Recognition of the tyrosine-protein kinase TXK-like by a nanobody

The target was the tyrosine-protein kinase TXK-like, from Euteleostomi: MTRYVLDNQYTSSMGSRFPVKWSPPEVLHFNKFSNKSDVWSFGMLMWEVFSEGKTPFENRSNLEVVEEVTQGGRLYRPHRASAHIYNIMYRCWHERPHGRPSFSELLQIIRLITEEETDT

The starting binder was a nanobody, numbered sequentially along its chain: QVQLVESGGGLVQAGDSLRLSCAASGRLSGILYYGWFRQAPGKERERVASINARTGSTDYADSVKGRFTISRDNAKRTLYLQMNTLKPEDTAVYYCAASDTRLKEYWGQGTQVTVSS

This is the structural model for those sequences.
């Protein structure tokens, strides 16, 4: 996905239907996939879960999302997410891949929160 | 459209420094990311460094961290790559690249950097 046919949504070397709204900046720009780009997508999944299935960036075009995300814009806190839960998904969206938690760290954080909520 | 022209490549010895320049022209207001890439013979093109045109945030490949610095002079419309402590494994064709709001990529023609022992 290093070359795109331009439309108002996105361009891609593999076609025009790339999942822009779930992608980190380094994937959007120059196609750099890694475990840390997967962590970003996990954060998006968390947001969807705590938003009871809402679509990320609803009513925004892919073009608007690319611009907003590149400028540091991020999804709001879902009403079902505590401030602590929101902090976790927000950390998944650090601009630099190295600034994002690892999946190992995420697992530990989630386990601790689950134990706190079940009174352990 | 956007055009990118690299300069500053050449033959140097291990341990030397070299600064690459990339002159950018055309409609630059839509560019969101700039980068330097390189391709050694027989290898895939790899990202060396990138800079976010909106925030100024930079990122580097592990192989060049601490030795290379990407920077941009907005007034001169020029992207730089300062390469210090060059090693023979840095030998490659270096490409300047840009990505816009529509995710269209623009690439320069490349400049050769050769580091001899």
């Amino acid at each position: 996905m290093t070359r795109y046919v331009l439309d108002n949504q996105y361009t891609s070397s593999m076609g025009s239907r790339f999942p822009v709204k779930w992608s980190p900046p380094e994937v959007l720009h120059f196609n750099k996939f890694s475990n840390k780009s997967d962590v970003w997508s996990f954060g998006m999944l968390m947001w969807e879960v705590f938003s009871e299935g809402k679509t990320p960036f609803e009513n925004r075009s892919n073009l608007e999302v690319v611009e907003e995300v590149t400028q540091g814009g991020r999804l709001y806190r879902p009403h079902r997410a505590s401030a602590h839960i929101y902090n976790i998904m927000y950390r998944c969206w650090h601009e630099r891949p190295h600034g994002r938690p690892s999946f190992s760290e995420l697992l530990q954080i989630i386990r601790l929160i689950t134990e706190e909520e079940t009174d352990t | 459209q956007v055009q990118l022209v690299e300069s500053g490549g050449g033959l140097v010895q291990a341990g030397d420094s070299l600064r690459l320049s990339c002159a950018a022209s055309g409609r630059l207001s839509g560019i969101l990311y700039y980068g330097w890439f390189r391709q050694a013979p027989g290898k895939e093109r790899e990202r060396v460094a990138s800079i976010n045109a909106r925030t100024g945030s930079t990122d580097y490949a592990d192989s060049v961290k601490g030795r290379f610095t990407i920077s941009r002079d907005n007034a001169k419309r020029t992207l730089y790559l300062q390469m210090n402590t060059l090693k023979p494994e840095d030998t490659a064709v270096y490409y300047c690249a840009a990505s816009d709001t529509r995710l269209k990529e623009y690439w320069g023609q490349g400049t050769q950097v050769t580091v001899s022992s």

Each variant's structure and change in binding were predicted by a model, not measured.

1. L32->N, in the binder's CDR1, was predicted to be tolerated. Leucine had rested against target H29 and the helix residues V66, E67 and T70, whereas the polar asparagine kept only H29 and T70. New contacts from binder R54 to target T70 and binder D59 to target R96 may have offset the loss. The starting design remained the incumbent.

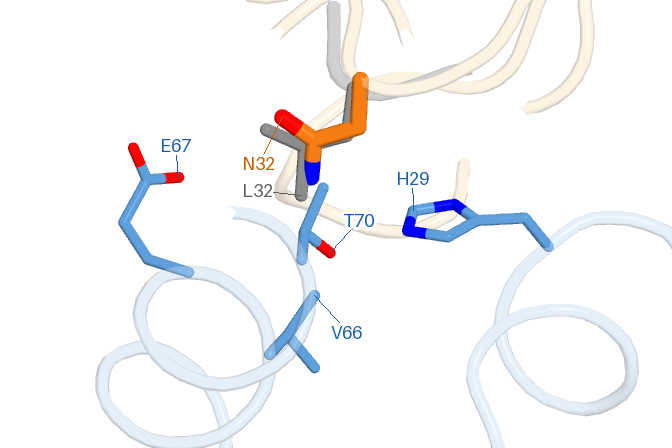
Binder L32->N beside target H29, V66, E67 and T70, with the old side chain gray, the new one orange and target residues blue. Here and below, any dashes link polar atoms that lie close in one sampled model; the text goes by what most predictions agree on, which may be fewer bonds.

2. N52->R + A98->M, in CDR2 and CDR3, scored far below the incumbent. N52 had hydrogen-bonded to target E95 and the backbone of target T70, while A98 only grazed target F30. The variant could not be placed reliably on the target. Either longer side chain may have been hard to accommodate.

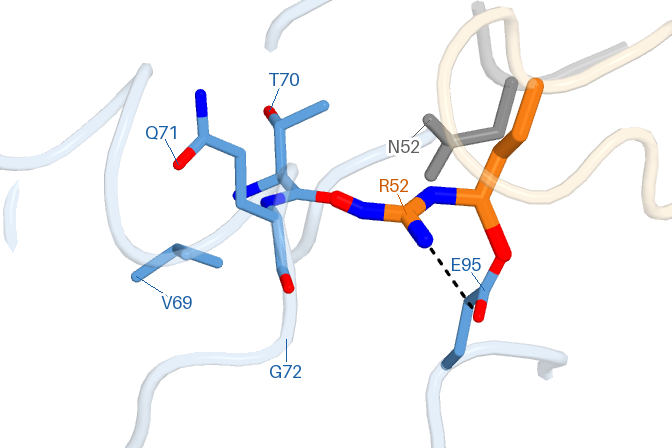
Binder N52->R near target T70, Q71, G72 and E95.

3. Y33->M, in CDR1, was predicted to strengthen binding. Tyrosine had touched target P25, H29 and T70 and hydrogen-bonded to E95. Methionine lay against target H29 and F30, while binder T55 and S57 gained contact with target E95. A flexible, nonpolar chain plausibly suited the rings of this target loop and left room for CDR2 to approach. This variant became the incumbent.

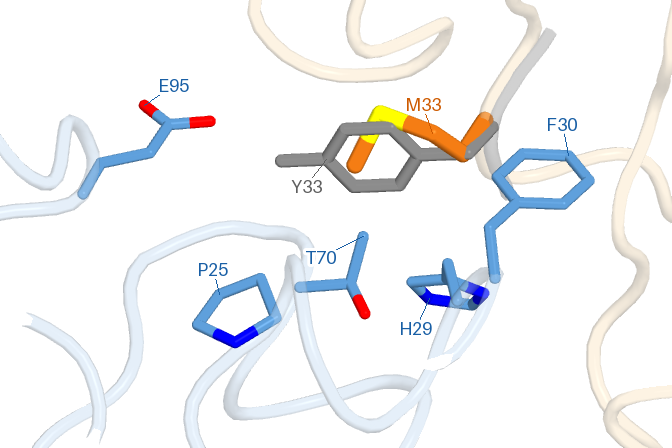
Binder Y33->M with target P25, H29, F30, T70 and E95.

4. The CDR3 mutation S99->K was predicted to be severely damaging. Serine had hydrogen-bonded to target H29 and nestled against both H29 and F30. No dependable binding geometry emerged with lysine, suggesting that a long, charged chain could not replace a small hydroxyl group so close to the target loop.

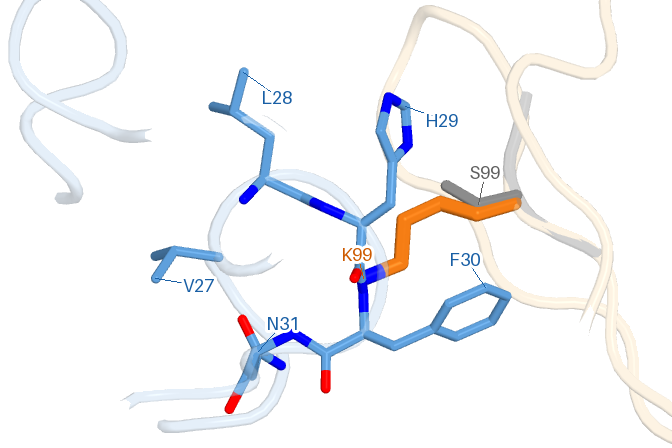
Binder S99->K, overlaid on the incumbent's pose, near target L28, H29 and F30.

5. R54->N + T101->W, in CDR2 and CDR3, was predicted to weaken binding greatly. R54 had formed a salt bridge with target E67 and leaned on Q71, while T101 merely brushed target L63 and V66. The variant's placement was uncertain, and the lost charge, the bulky indole or both could have been responsible.

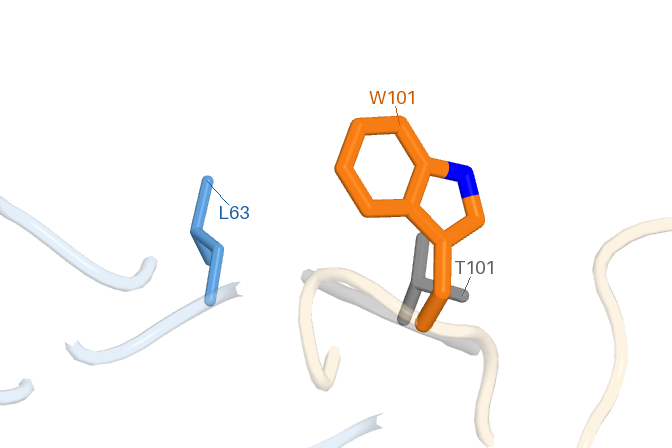
Binder T101->W beside target L63.

6. M33->I + A97->G, in CDR1 and CDR3, also scored far below the incumbent. Both original residues had touched target F30, and M33 had reached target H29 as well. Branching at one position and a missing methyl group at the other might have spoiled the seat for the phenyl ring, but no trustworthy complex was obtained to show this.

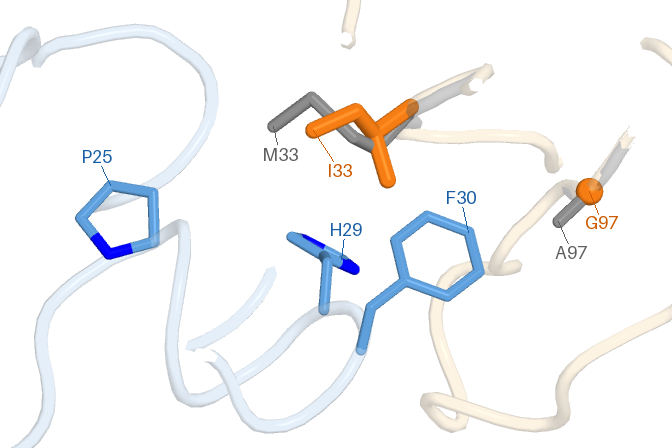
Binder M33->I + A97->G, overlaid on the incumbent's pose, with target P25, H29 and F30.

7. A large loss of binding was predicted for A97->V + L103->D, both in CDR3. A97 had met target F30, and L103 had covered the nonpolar helix residues L28 and V66 of the target. The new contacts could not be assigned reliably. Burying a carboxylate on that patch would probably be costly, although the valine may have contributed too.

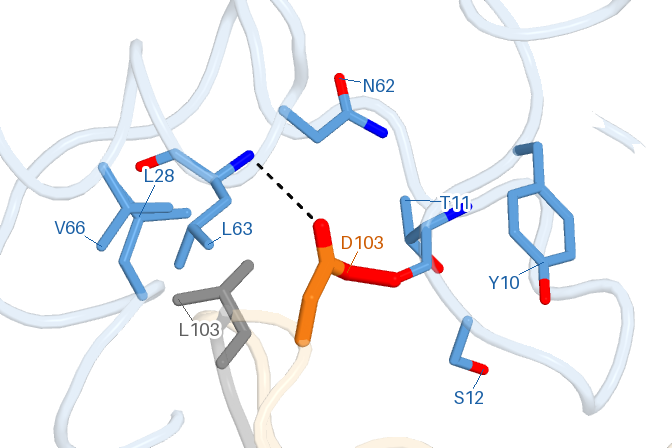
Binder L103->D among target Y10, L28, L63 and V66.

8. R54->F, in CDR2, was predicted to be highly damaging. Phenylalanine kept the contact with target Q71 but could not reproduce the salt bridge to E67. Binder T55, S57 and W107 also lost their contacts with target Q71, E95 and F30, respectively. A rigid, uncharged ring seemed poorly matched to this polar stretch of helix.

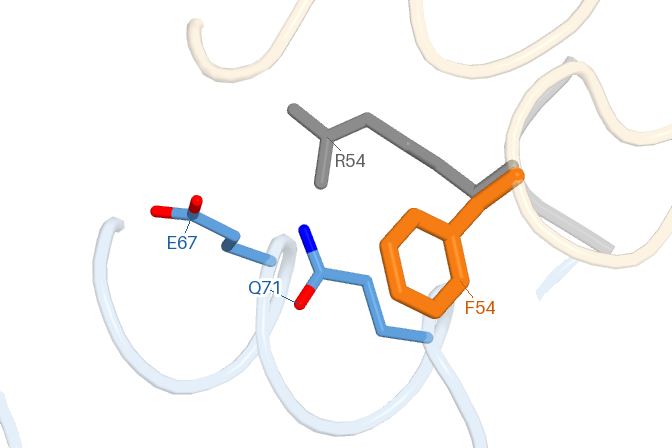
Binder R54->F beside target E67 and Q71.

9. The adjacent CDR3 mutations L103->V + K104->Y scored far below the incumbent. L103 had lain against target L28 and V66, whereas K104 had no consistent partner. Valine may have been too short to span the leucine's patch, but the modelled complex was too uncertain to support this, and the tyrosine's share was unknown.

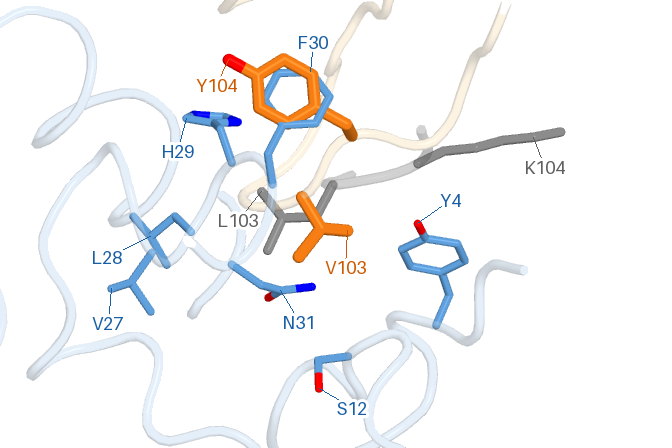
Binder L103->V + K104->Y, overlaid on the incumbent's pose, near target Y4, S12, L28 and F30.

10. On its own, A97->V in CDR3 was predicted to weaken binding. Valine still touched target F30, and binder S50 now did too, but binder E105 and W107 lost that ring, and binder T55 lost target Q71. The extra methyl groups apparently disturbed a close fit shared among several residues.

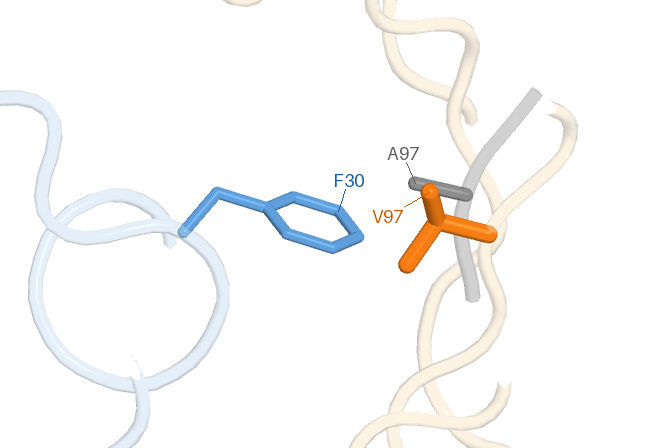
Binder A97->V beside target F30.

11. N52->K + T55->V, both in CDR2, was predicted to weaken binding sharply. Lysine retained the hydrogen bond to the target T70 backbone and made a salt bridge with E95 in place of asparagine's hydrogen bond. Valine lacked the hydroxyl that had bonded to target E95 and scarcely reached Q71. Among other shifts, binder M33 parted from target F30 and binder S57 from target E95. The new ion pair evidently did not compensate.

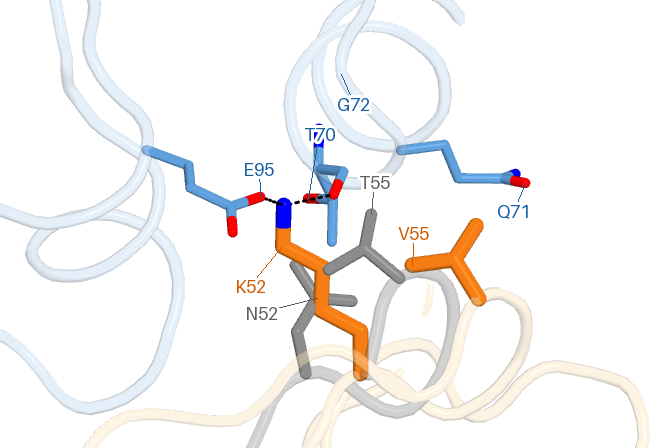
Binder N52->K + T55->V with target T70, Q71, G72 and E95.

12. K104->L, in CDR3, scored about level with the incumbent, which was retained. Neither lysine nor leucine engaged the target consistently, which probably explains why exchanging a charged side chain for a nonpolar one mattered so little.

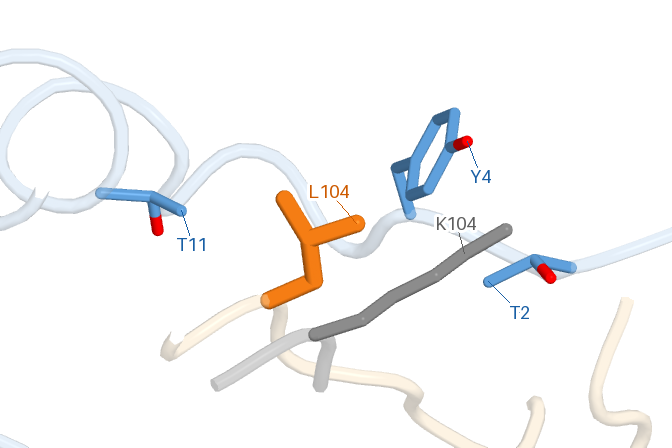
Binder K104->L with target T2, Y4 and T11.

13. N52->G, in CDR2, was predicted to be severely damaging. Glycine removed the amide side chain from a residue that had linked the target's T70 backbone and E95, and no well-defined complex was found. The loss of those hydrogen bonds, a looser CDR2 loop or both could account for the result.

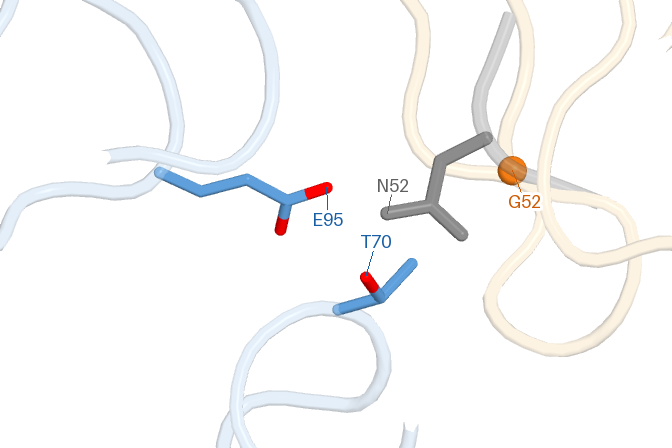
Binder N52->G beside target T70 and E95.

14. G30->S + T101->S, in CDR1 and CDR3, was predicted to be advantageous. Position 30 had no lasting target contact before or after. T101 had only skimmed target L63 and V66, whereas the smaller serine settled against E67. That contact may have helped, though an effect of S30 on the shape of CDR1 could not be excluded. Both mutations joined M33 in the new incumbent.

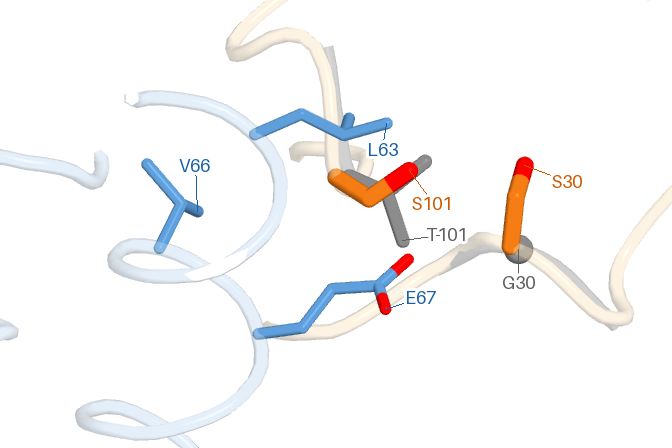
Binder G30->S + T101->S with target L63, V66 and E67.

15. S99->G + S101->Y, both in CDR3, scored far below that incumbent. S99 had hydrogen-bonded to target H29 and touched F30, and S101 had met target E67. With the variant's position on the target unresolved, both the missing hydroxyl at 99 and crowding by a ring at 101 remained possible causes.

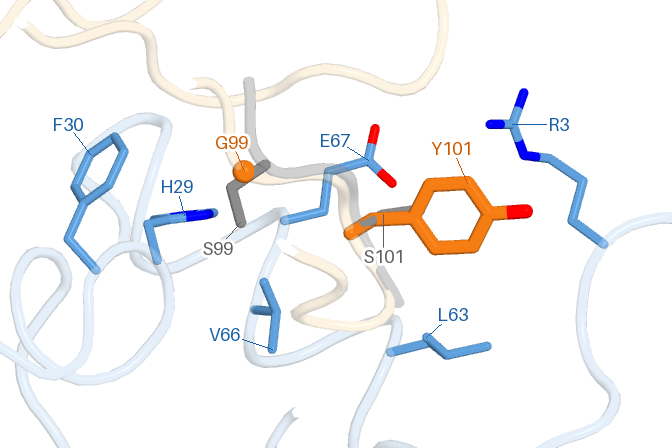
Binder S99->G + S101->Y near target H29, F30, L63, V66 and E67.

16. Much weaker binding was predicted for T58->D + L103->F, in CDR2 and CDR3. Aspartate kept the backbone hydrogen bond to target R96 and added a salt bridge to it. Phenylalanine kept target L28 and V66 and also reached Y10, V20 and L63. These apparently favorable contacts did not explain the outcome.

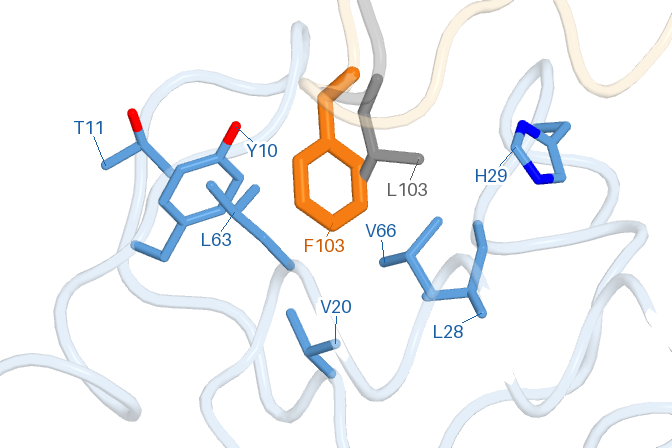
Binder L103->F among target Y10, V20, L28, L63 and V66.

17. A97->L, in CDR3, was predicted to be highly damaging. Leucine still met target F30, but binder S99 and E105 lost that ring as binder R47 and S50 gained it. Binder M33 also picked up target T70, while binder T55 lost its packing against target E95. As with valine, added bulk seemed to shift the ring from its seat.

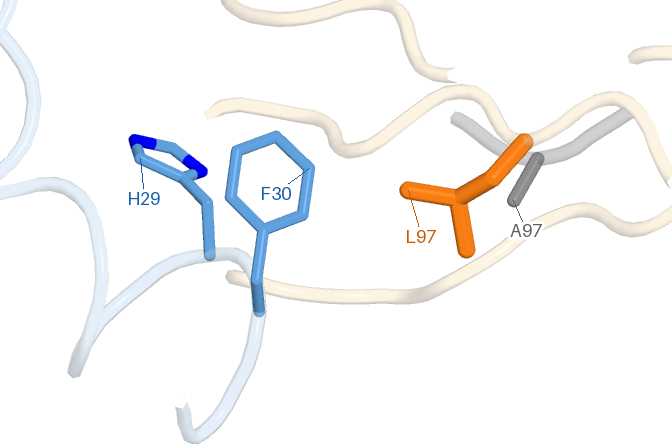
Binder A97->L beside target H29 and F30.

The best design was variant 14, which carried Y33->M + G30->S + T101->S and was predicted to bind far better than the start: QVQLVESGGGLVQAGDSLRLSCAASGRLSSILMYGWFRQAPGKERERVASINARTGSTDYADSVKGRFTISRDNAKRTLYLQMNTLKPEDTAVYYCAASDSRLKEYWGQGTQVTVSS

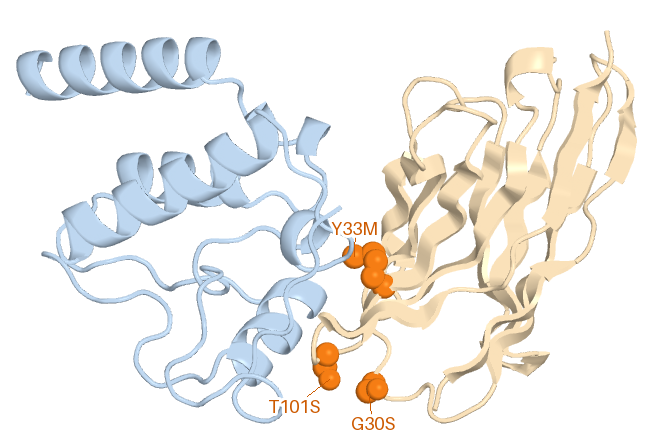
The final complex, with the target pale blue, the binder pale orange and the side chains of binder S30, M33 and S101 as orange spheres.

The predictions favored a close, largely nonpolar fit around the target's H29 and F30 loop. Binder M33, A97, S99 and E105 surrounded the phenyl ring together with framework F37 and W107, and in the final design E105 also formed a salt bridge with target R3. This site preferred flexible methionine to tyrosine at 33, alanine to larger side chains at 97, and a small hydrogen-bonding residue at 99. Nearby, binder L103 covered target L28 and V66, and the compact S101 met target E67.

Toward target T70, Q71, E95 and R96, the predictions favored a polar CDR2, with hydrogen bonds from N52, T55, S57 and the backbone of T58. Arginine was preferred to phenylalanine at binder position 54, although the final design showed only its contact with target Q71, without the earlier salt bridge. Binder positions 32 and 104 each tolerated a change of character. The predictions argued against bulk at 97, lysine at 99 and glycine at 52, and every pair of mutations that replaced L103 or put an aromatic ring at 101 fared poorly. An added salt bridge or wider contact did not guarantee stronger predicted binding.